# Edits to a minibinder against a Leuconostoc Ig domain-containing protein

The target is a putative Ig domain-containing protein from Leuconostoc, and the sequence used may be a single domain of it.

Target sequence: MFVSIEEQINAFVADQKFVNAYVDVPFSMVVAYEQNGTINQNVQFSCLSPLPGGLFFDVNTGEIYGTATKWAMSETIVIQVDNDSLRIMVNILNTTKAPDLVIKTDNLPVLLLKTDCAIKISVDGGVGAIQYRAIGLPKGMLCHPTTGVLYGRPIAFGGKVLLTLTVTDTKSQIATRTYWLKMEDEDVKSC

Starting binder, 63 residues: MERFYFSPLPLRTENGKIFLFSFSYTDSDGKDKTFYFAPDEDENSYHLMTEKEFKKLKKEFLQ

The two are predicted to dock like this:
């Protein structure tokens, strides 16, 4: 259970800011708001923005649902609880069938030790928000769970590690790929 | 606790491919770092670009 917390527990849960939908493909996601230690219990949602054609919002459950009828780029849905708001960017893609969830990244760059770096993992397909997880990252590196960026400053070794990436969508599709992640010392490379 | 964030709105082509985005985080020295991405021609990878290149392409795209 992941919650973004400052001092009060009343907040939108996790980064729910980016989702894919597809023309003529049924879509559903539930906007999660934590209030007093529970999720979506006694929460009154409102939607402050127009919804893309074919999509609807349930103010009692927090569900965005329906079947989008028209292509759209970067449509913003604004959901509010009390004085908190969440902005969700939705792309409604031209295909009438969502493609299977796939990790497209084939090769990873060689990283330099003790140097800030970032790698964007390329994913295609899936429905709704994509969650990214990484196992085997070197010390100093993290995987950002909603953007799919591996980032940081690797500090552990000048060799290679086995990295496993897993992505999931809102329809429980799972894709996994394993990579050798190579790292070099900056001084060695200069010779 | 380490801070991180993503550019609020990645720019996309009409078929939904990510065209431009940036990613920012605060490093262990407390300094903000920003990386700017565009897809490679093969669409399987992303490459980094300079802030100058990114701003130029973003401005052209939004016109």
């Amino acid at each position: 259970m992941f919650v973004s917390i400052e001092e009060q527990i009343n907040a939108f849960v996790a980064d729910q800011k980016f989702v894919n939908a597809y023309v003529d493909v049924p879509f559903s996601m539930v906007v999660a708001y934590e209030q007093n230690g529970t999720i979506n219990q006694n929460v009154q949602f409102s939607c402050l923005s127009p919804l893309p054609g074919g999509l609807f919002f349930d103010v009692n459950t927090g569900e965005i649902y329906g079947t989008a009828t028209k292509w759209a780029m970067s449509e913003t849905i604004v959901i509010q609880v009390d004085n908190d708001s969440l902005r969700i960017m939705v792309n409604i893609l031209n295909t009438t069938k969502a493609p299977d969830l796939v990790i497209k990244t084939d090769n990873l760059p060689v990283l330099l030790l003790k140097t800030d770096c970032a790698i964007k993992i390329s994913v295609d397909g899936g429905v709704g928000a994509i969650q990214y997880r990484a196992i085997g990252l070197p010390k100093g590196m993290l995987c950002h769970p909603t953007t799919g960026v591996l980032y940081g400053r690797p500090i552990a070794f000048g060799g290679k590690v086995l990295l496993t990436l897993t992505v999931t969508d809102t329809k429980s599709q799972i894709a996994t790929r394993t990579y050798w992640l190579k790292m070099e010392d900056e001084d060695v490379k200069s010779c | 606790m380490e801070r991180f964030y993503f550019s609020p709105l990645p720019l996309r082509t009409e078929n939904g491919k990510i065209f431009l985005f940036s990613f920012s985080y605060t490093d262990s020295d407390g300094k903000d770092k920003t990386f700017y991405f565009a897809p490679d021609e093969d669409e399987n990878s992303y490459h980094l670009m300079t802030e100058k290149e990114f701003k130029k392409l973003k401005k052209e795209f939004l016109q």

The site centres on two stretches of the target, Asp116 to Ser122 and His144 to Arg153, which mix strand with loop and hydrophobic with charged side chains. The starting binder meets them mainly through three strands. Every structure here is a prediction, and every outcome is calculated from a modelled interface rather than measured. Each candidate is made from, and compared with, the best design so far, called the incumbent.

## p.Pro8Ile

Pro8, in the binder's first strand, has no steady contact with the target. With isoleucine there, the candidate ranks level with the incumbent and is set aside. Ile8 finds no partner either, although the pose shifts and binder Phe23 and Asn44 lose contact with target Thr147 and Lys104, respectively.

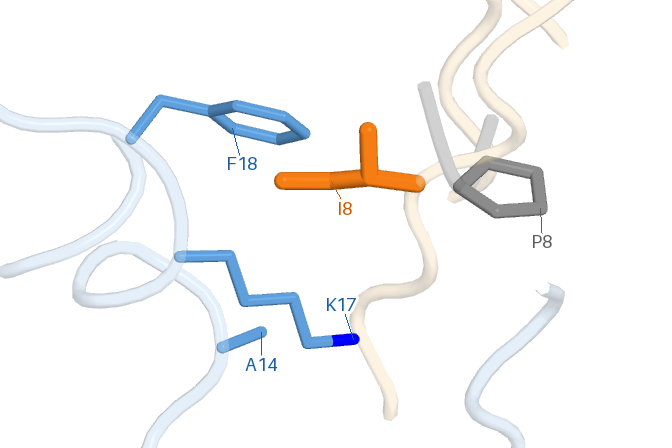
The p.Pro8Ile edit, with the old side chain in gray, the new in orange, and target Ala14, Lys17 and Phe18 in blue. Only one of the repeated predictions is pictured each time, with dashes for its possible hydrogen bonds; a bond that most other predictions lack is treated as absent in the text.

## p.Arg12Ile/p.Gly16Arg/p.Phe35Leu

In the binder, first-strand Arg12 rests on target Phe18, loop residue Gly16 grazes target Leu93, and third-strand Phe35 covers target Asp116, Cys117 and Ala118. This candidate is predicted to bind worse and is dropped. No reliable pose emerges. Losing the broad ring at position 35 may matter, but the edits cannot be separated.

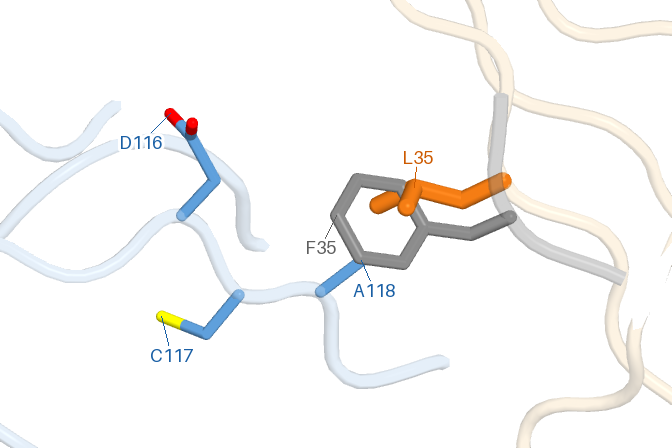
The p.Phe35Leu edit, overlaid on the incumbent's pose beside target Asp116, Cys117 and Ala118.

## p.Glu41Lys

Binder Glu41 sits in a loop without a regular target partner. Reversing its charge leaves the ranking essentially unchanged, so the incumbent stays. The pose moves, but Lys41 is equally unengaged, which probably explains the indifference.

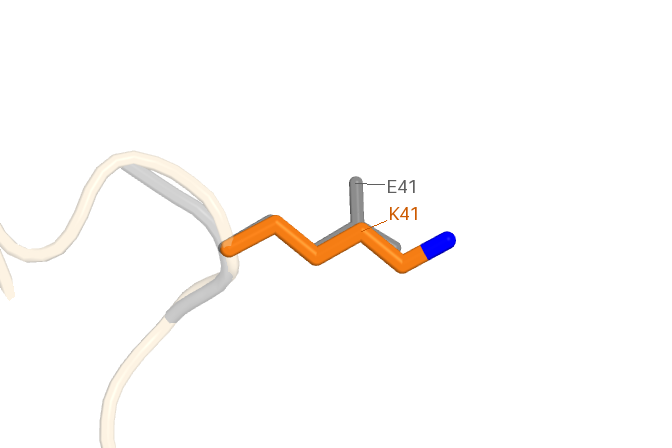
The p.Glu41Lys edit, with no target residue near enough to draw.

## p.Thr13Asn

Thr13, in a binder loop, only brushes target Met73. The asparagine candidate is predicted to bind about as well and is not kept. In a shifted pose, Asn13 brushes target Phe18 instead, apparently trading one marginal contact for another.

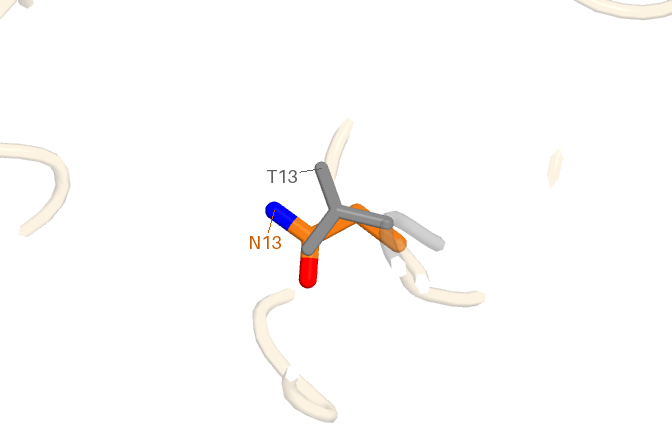
The p.Thr13Asn edit, shown without target residues because none is close.

## p.Ile18Tyr

Ile18, in the binder's second strand, lies just within reach of target Lys120. Tyrosine ranks neither higher nor lower, and the incumbent stands. Tyr18 makes no lasting contact. As the pose adjusts, binder Phe19 and Phe37 gain target Phe18 and Val149, respectively, while binder Phe23 leaves target Thr147, changes that may offset each other.

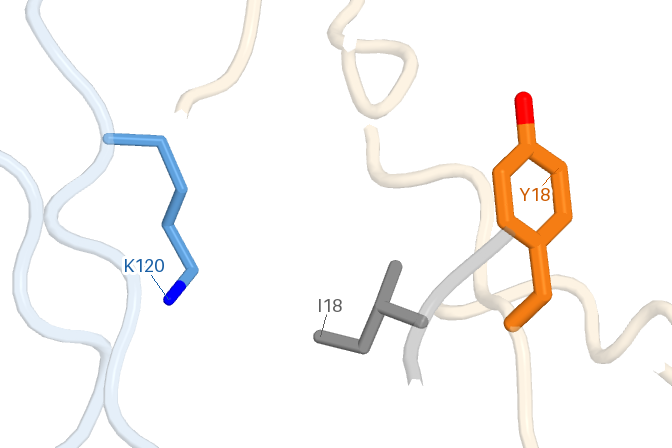
The p.Ile18Tyr edit near target Lys120.

## p.Phe4Val/p.Phe6Tyr/p.Asp27Asn

On the binder's first strand, Phe4 lies against target His144 and Tyr151, and Phe6 against target Thr147. Second-strand Asp27 forms a salt bridge with target Arg153 but sits close to the like charge of target Asp116. The candidate ranks higher and becomes the incumbent.

In the new pose, Val4 keeps the Tyr151 contact, and Tyr6 lightly touches target Lys17 and Thr147. Asn27 gives up the salt bridge but packs against Asp116 and hydrogen-bonds to it, while binder Tyr25 also settles against Asp116. Replacing a repelling carboxylate with an amide that can donate a hydrogen bond is a plausible source of the gain, though no edit is tested alone.

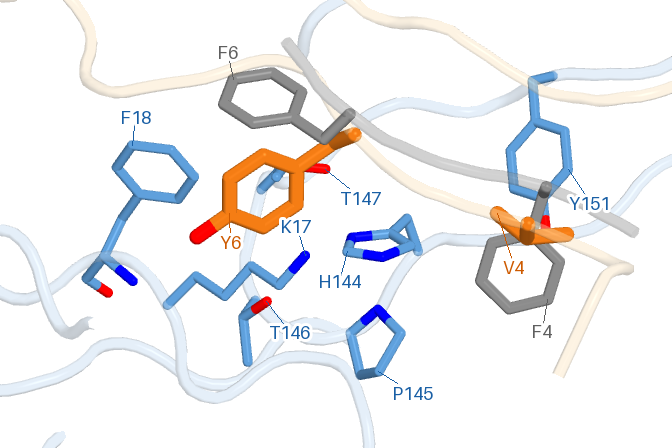
The p.Phe4Val and p.Phe6Tyr edits beside target Lys17, His144, Thr147 and Tyr151.

## p.Phe35Val

The ring of binder Phe35 spans target Asp116, Cys117 and Ala118. With valine in its place, the design ranks lower, and phenylalanine is retained. Val35 reaches only Ala118. The pose shifts, and although binder Phe37 gains target Val149, binder Tyr25 loses its hydrogen bond to Asp116 and its packing there and on target Gly152. A large, flat side chain seems needed to cover this stretch and keep its neighbours seated, which also fits the earlier candidate containing Leu35.

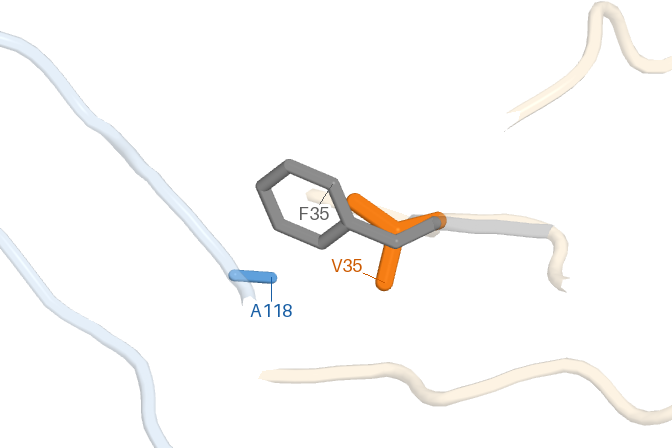
The p.Phe35Val edit next to target Ala118.

## p.Asp42Ser

Asp42 is a binder loop residue with no consistent target contact. Serine makes no appreciable difference to predicted binding and is not adopted. Despite a change of pose, Ser42 also lacks a partner, suggesting that this charge contributes little.

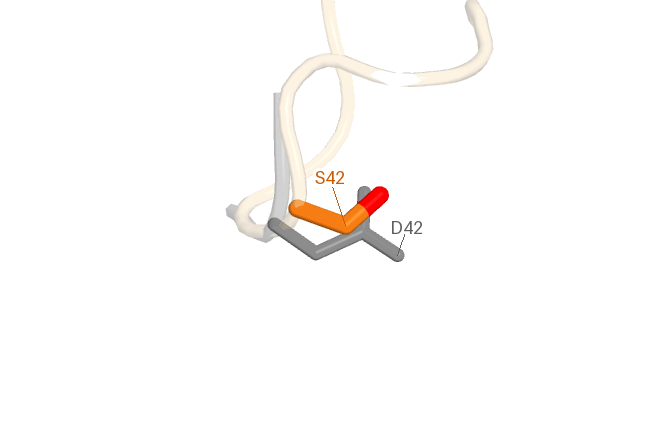
The p.Asp42Ser edit, with no target residue in drawing range.

## p.Pro10Ile/p.Phe23Tyr/p.Phe37Tyr

Binder Pro10, in the first strand, skims target Asn91. Second-strand Phe23 lies on target His144, Val149 and Tyr151, and third-strand Phe37 on target Ala118, Ile119 and Lys120. Predicted binding is far worse, and the incumbent remains. The candidate cannot be placed on the target with confidence. Added hydroxyls could crowd these packed sites or be buried without partners, but removing the proline could also disturb the strand.

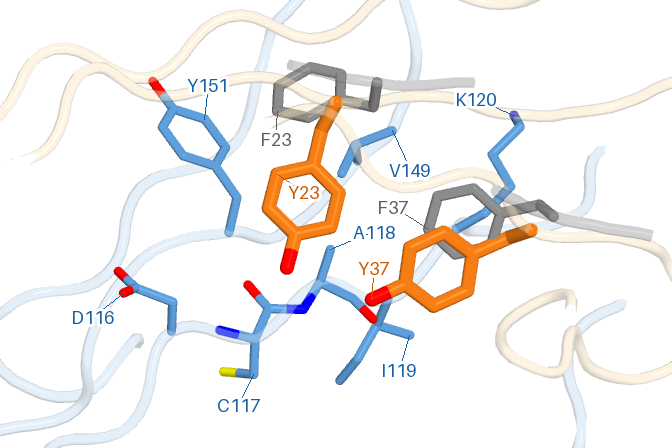
The p.Phe23Tyr and p.Phe37Tyr edits, overlaid on the incumbent's pose by target Asp116 to Lys120, Val149 and Tyr151.

## p.Phe61Ile

Phe61, in the binder's helix, makes glancing contact with target Met73. The isoleucine candidate ties with the incumbent and is left behind. The pose changes and Ile61 has no steady partner, so the original contact was probably worth little.

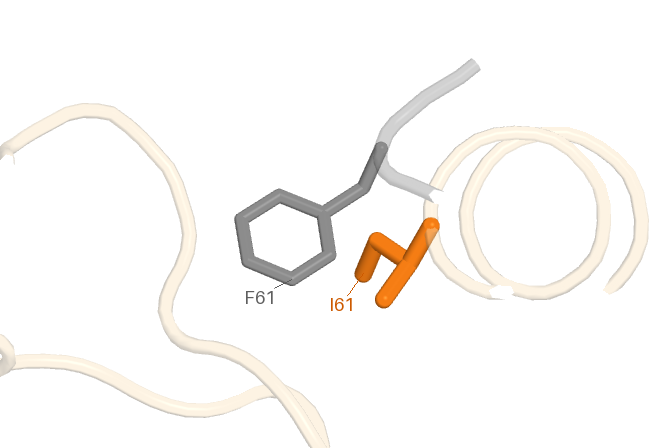
The p.Phe61Ile edit, with no target residue close enough to appear.

## p.Pro39Lys

Pro39, in the binder's third strand, does not regularly touch the target. The lysine candidate is predicted to bind better and takes over as incumbent. Lys39 lies against target Ser122. In the adjusted pose, binder Asn44 gains packing on target Asp106, and binder Ser45 hydrogen-bonds to that residue's backbone. No salt bridge appears, so the benefit may come from lysine's reach, or from a backbone freed of proline's constraint letting the following loop settle.

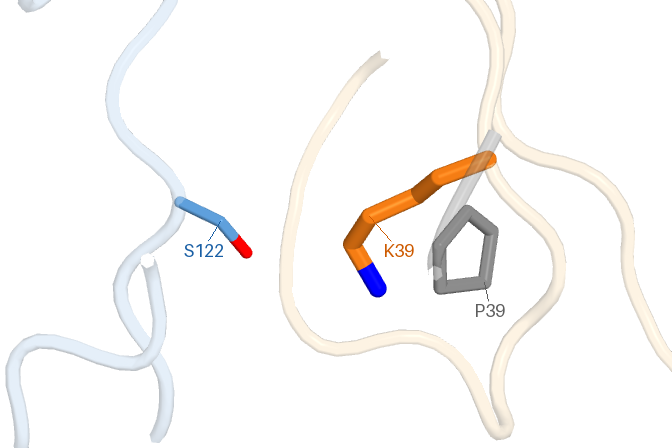
The p.Pro39Lys edit beside target Ser122.

## p.Arg3Ile/p.Phe21Leu/p.Tyr25Gln

Binder Arg3, in the first strand, has no stable target contact. On the second strand, Phe21 rests on target Lys120, Thr147 and Val149, while Tyr25 hydrogen-bonds to target Asp116 and packs against it, Tyr151 and Gly152. The candidate ranks far lower and is discarded. Its pose is too uncertain to interpret. Removing central aromatic rings is the likeliest cause, although the share of each edit is unknown.

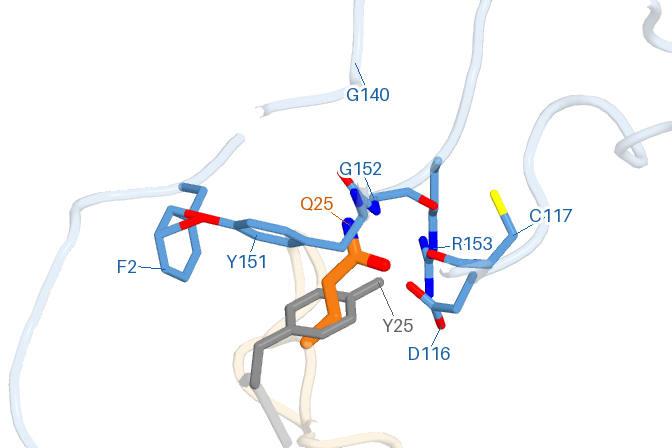
The p.Tyr25Gln edit, overlaid on the incumbent's pose near target Asp116, Tyr151, Gly152 and Arg153.

## p.Pro8Ile in the Lys39 background

Binder Pro8 now rests against target Phe18. Exchanging it for isoleucine yields much the same rank, so proline stays. Ile8 loses that contact, while the shifted pose brings binder Tyr6 onto target His144, perhaps in compensation. In neither background does isoleucine offer an advantage.

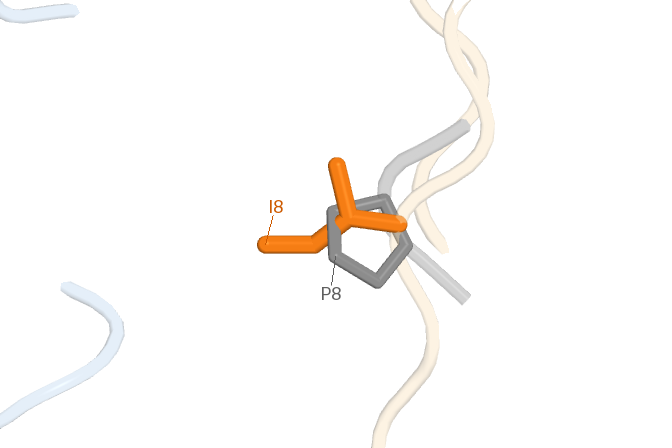
The p.Pro8Ile edit, with no target residue nearby to draw.

## p.Lys17Tyr

Lys17, in the binder's second strand, formed a salt bridge with target Asp124 in the starting design but has no steady partner in the incumbent. With tyrosine here, the candidate ranks higher and is carried forward. Tyr17 packs against target Met73, and binder Tyr6 gains target His144. Aromatic rings pair well with methionine's flexible, sulfur-containing side chain, so the edit probably turns an idle position into a useful hydrophobic contact.

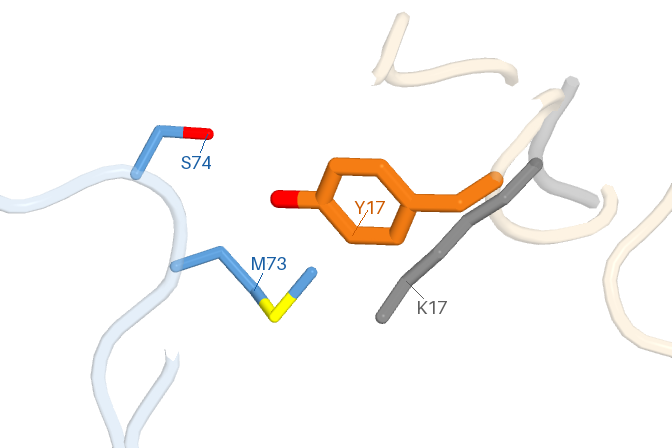
The p.Lys17Tyr edit with target Met73 and Ser74.

## p.Asp29Glu

From a binder loop, Asp29 forms a salt bridge with target Arg153. Glutamate is predicted to bind about equally well, and the incumbent is unchanged. Glu29 keeps the bridge, presumably because the loop and the long arginine side chain can accommodate an extra methylene.

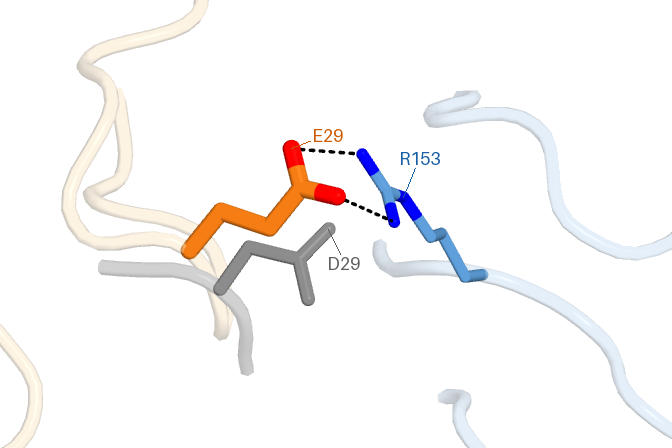
The p.Asp29Glu edit facing target Arg153.

## p.Asn15Lys/p.Glu41Lys/p.Met49Val

Asn15, Glu41 and Met49 all lie in binder loops and lack steady target contacts. The combination ranks lower and is not retained. The new residues make no steady contacts either, yet the pose shifts: binder Val4 and Tyr6 leave target His144, and Tyr6 also leaves target Thr147. The contacts do not explain how the edits cause this. Lys41 alone was neutral earlier, though in a different background.

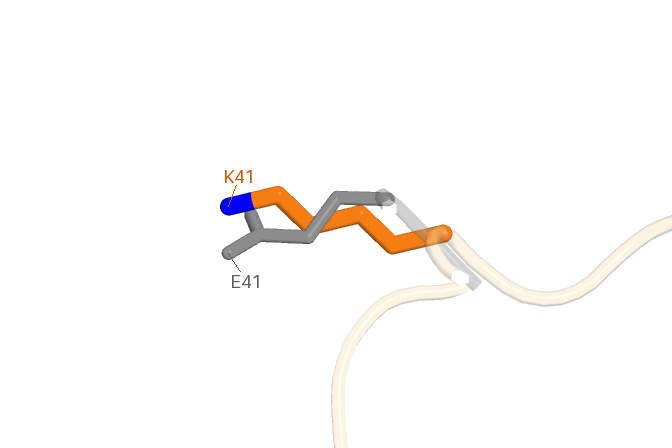
The p.Glu41Lys edit, with no target residue within drawing distance.

## p.Tyr6Phe

Tyr6, in the binder's first strand, hydrogen-bonds to target Asp15 and lies against target His144 and Thr147. Restoring phenylalanine leaves the rank about where it was, so tyrosine stays. Phe6 packs on the same residues without the hydrogen bond, suggesting that the hydroxyl is dispensable.

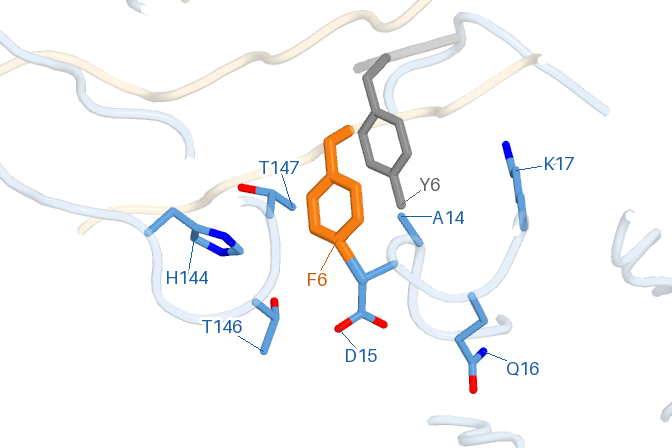
The p.Tyr6Phe edit among target Asp15, His144, Thr147 and their neighbours.

## What the target wants from a binder

The best design carries p.Phe4Val/p.Phe6Tyr/p.Lys17Tyr/p.Asp27Asn/p.Pro39Lys. It ranks far higher than the starting binder, and its interface is predicted with confidence.

Final sequence: MERVYYSPLPLRTENGYIFLFSFSYTNSDGKDKTFYFAKDEDENSYHLMTEKEFKKLKKEFLQ

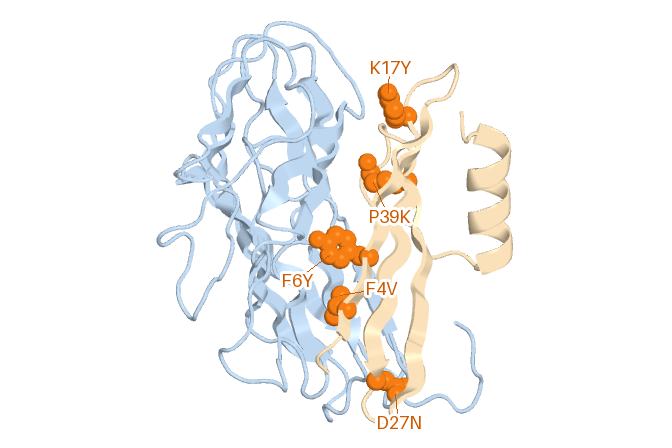
The final complex, with the target pale blue, the binder pale orange and side chains that differ from the start as orange spheres.

The predictions favor an aromatic core, with binder Phe21, Phe23, Tyr25, Phe35 and Phe37 covering target Asp116 to Lys120 and His144 to Gly152. The evidence is clearest for a large ring at position 35, since the others were changed only in combination. Near target Asp116, the favored design offers neutral hydrogen-bond donors at binder positions 25 and 27, while either acidic residue at 29 pairs with target Arg153.

At the edges, the models favor binder Tyr17 against target Met73 and binder Lys39 against target Ser122, with the loop at binder Asn44 and Ser45 hydrogen-bonded to target Asp106. Either phenylalanine or tyrosine serves at binder position 6.

The predictions argue against shrinking the core rings and, less conclusively, against adding hydroxyls at binder positions 23 and 37 or placing an acid beside target Asp116. Single edits that create no firm contact change little, but several loop edits together can lower predicted binding even when none touches the target.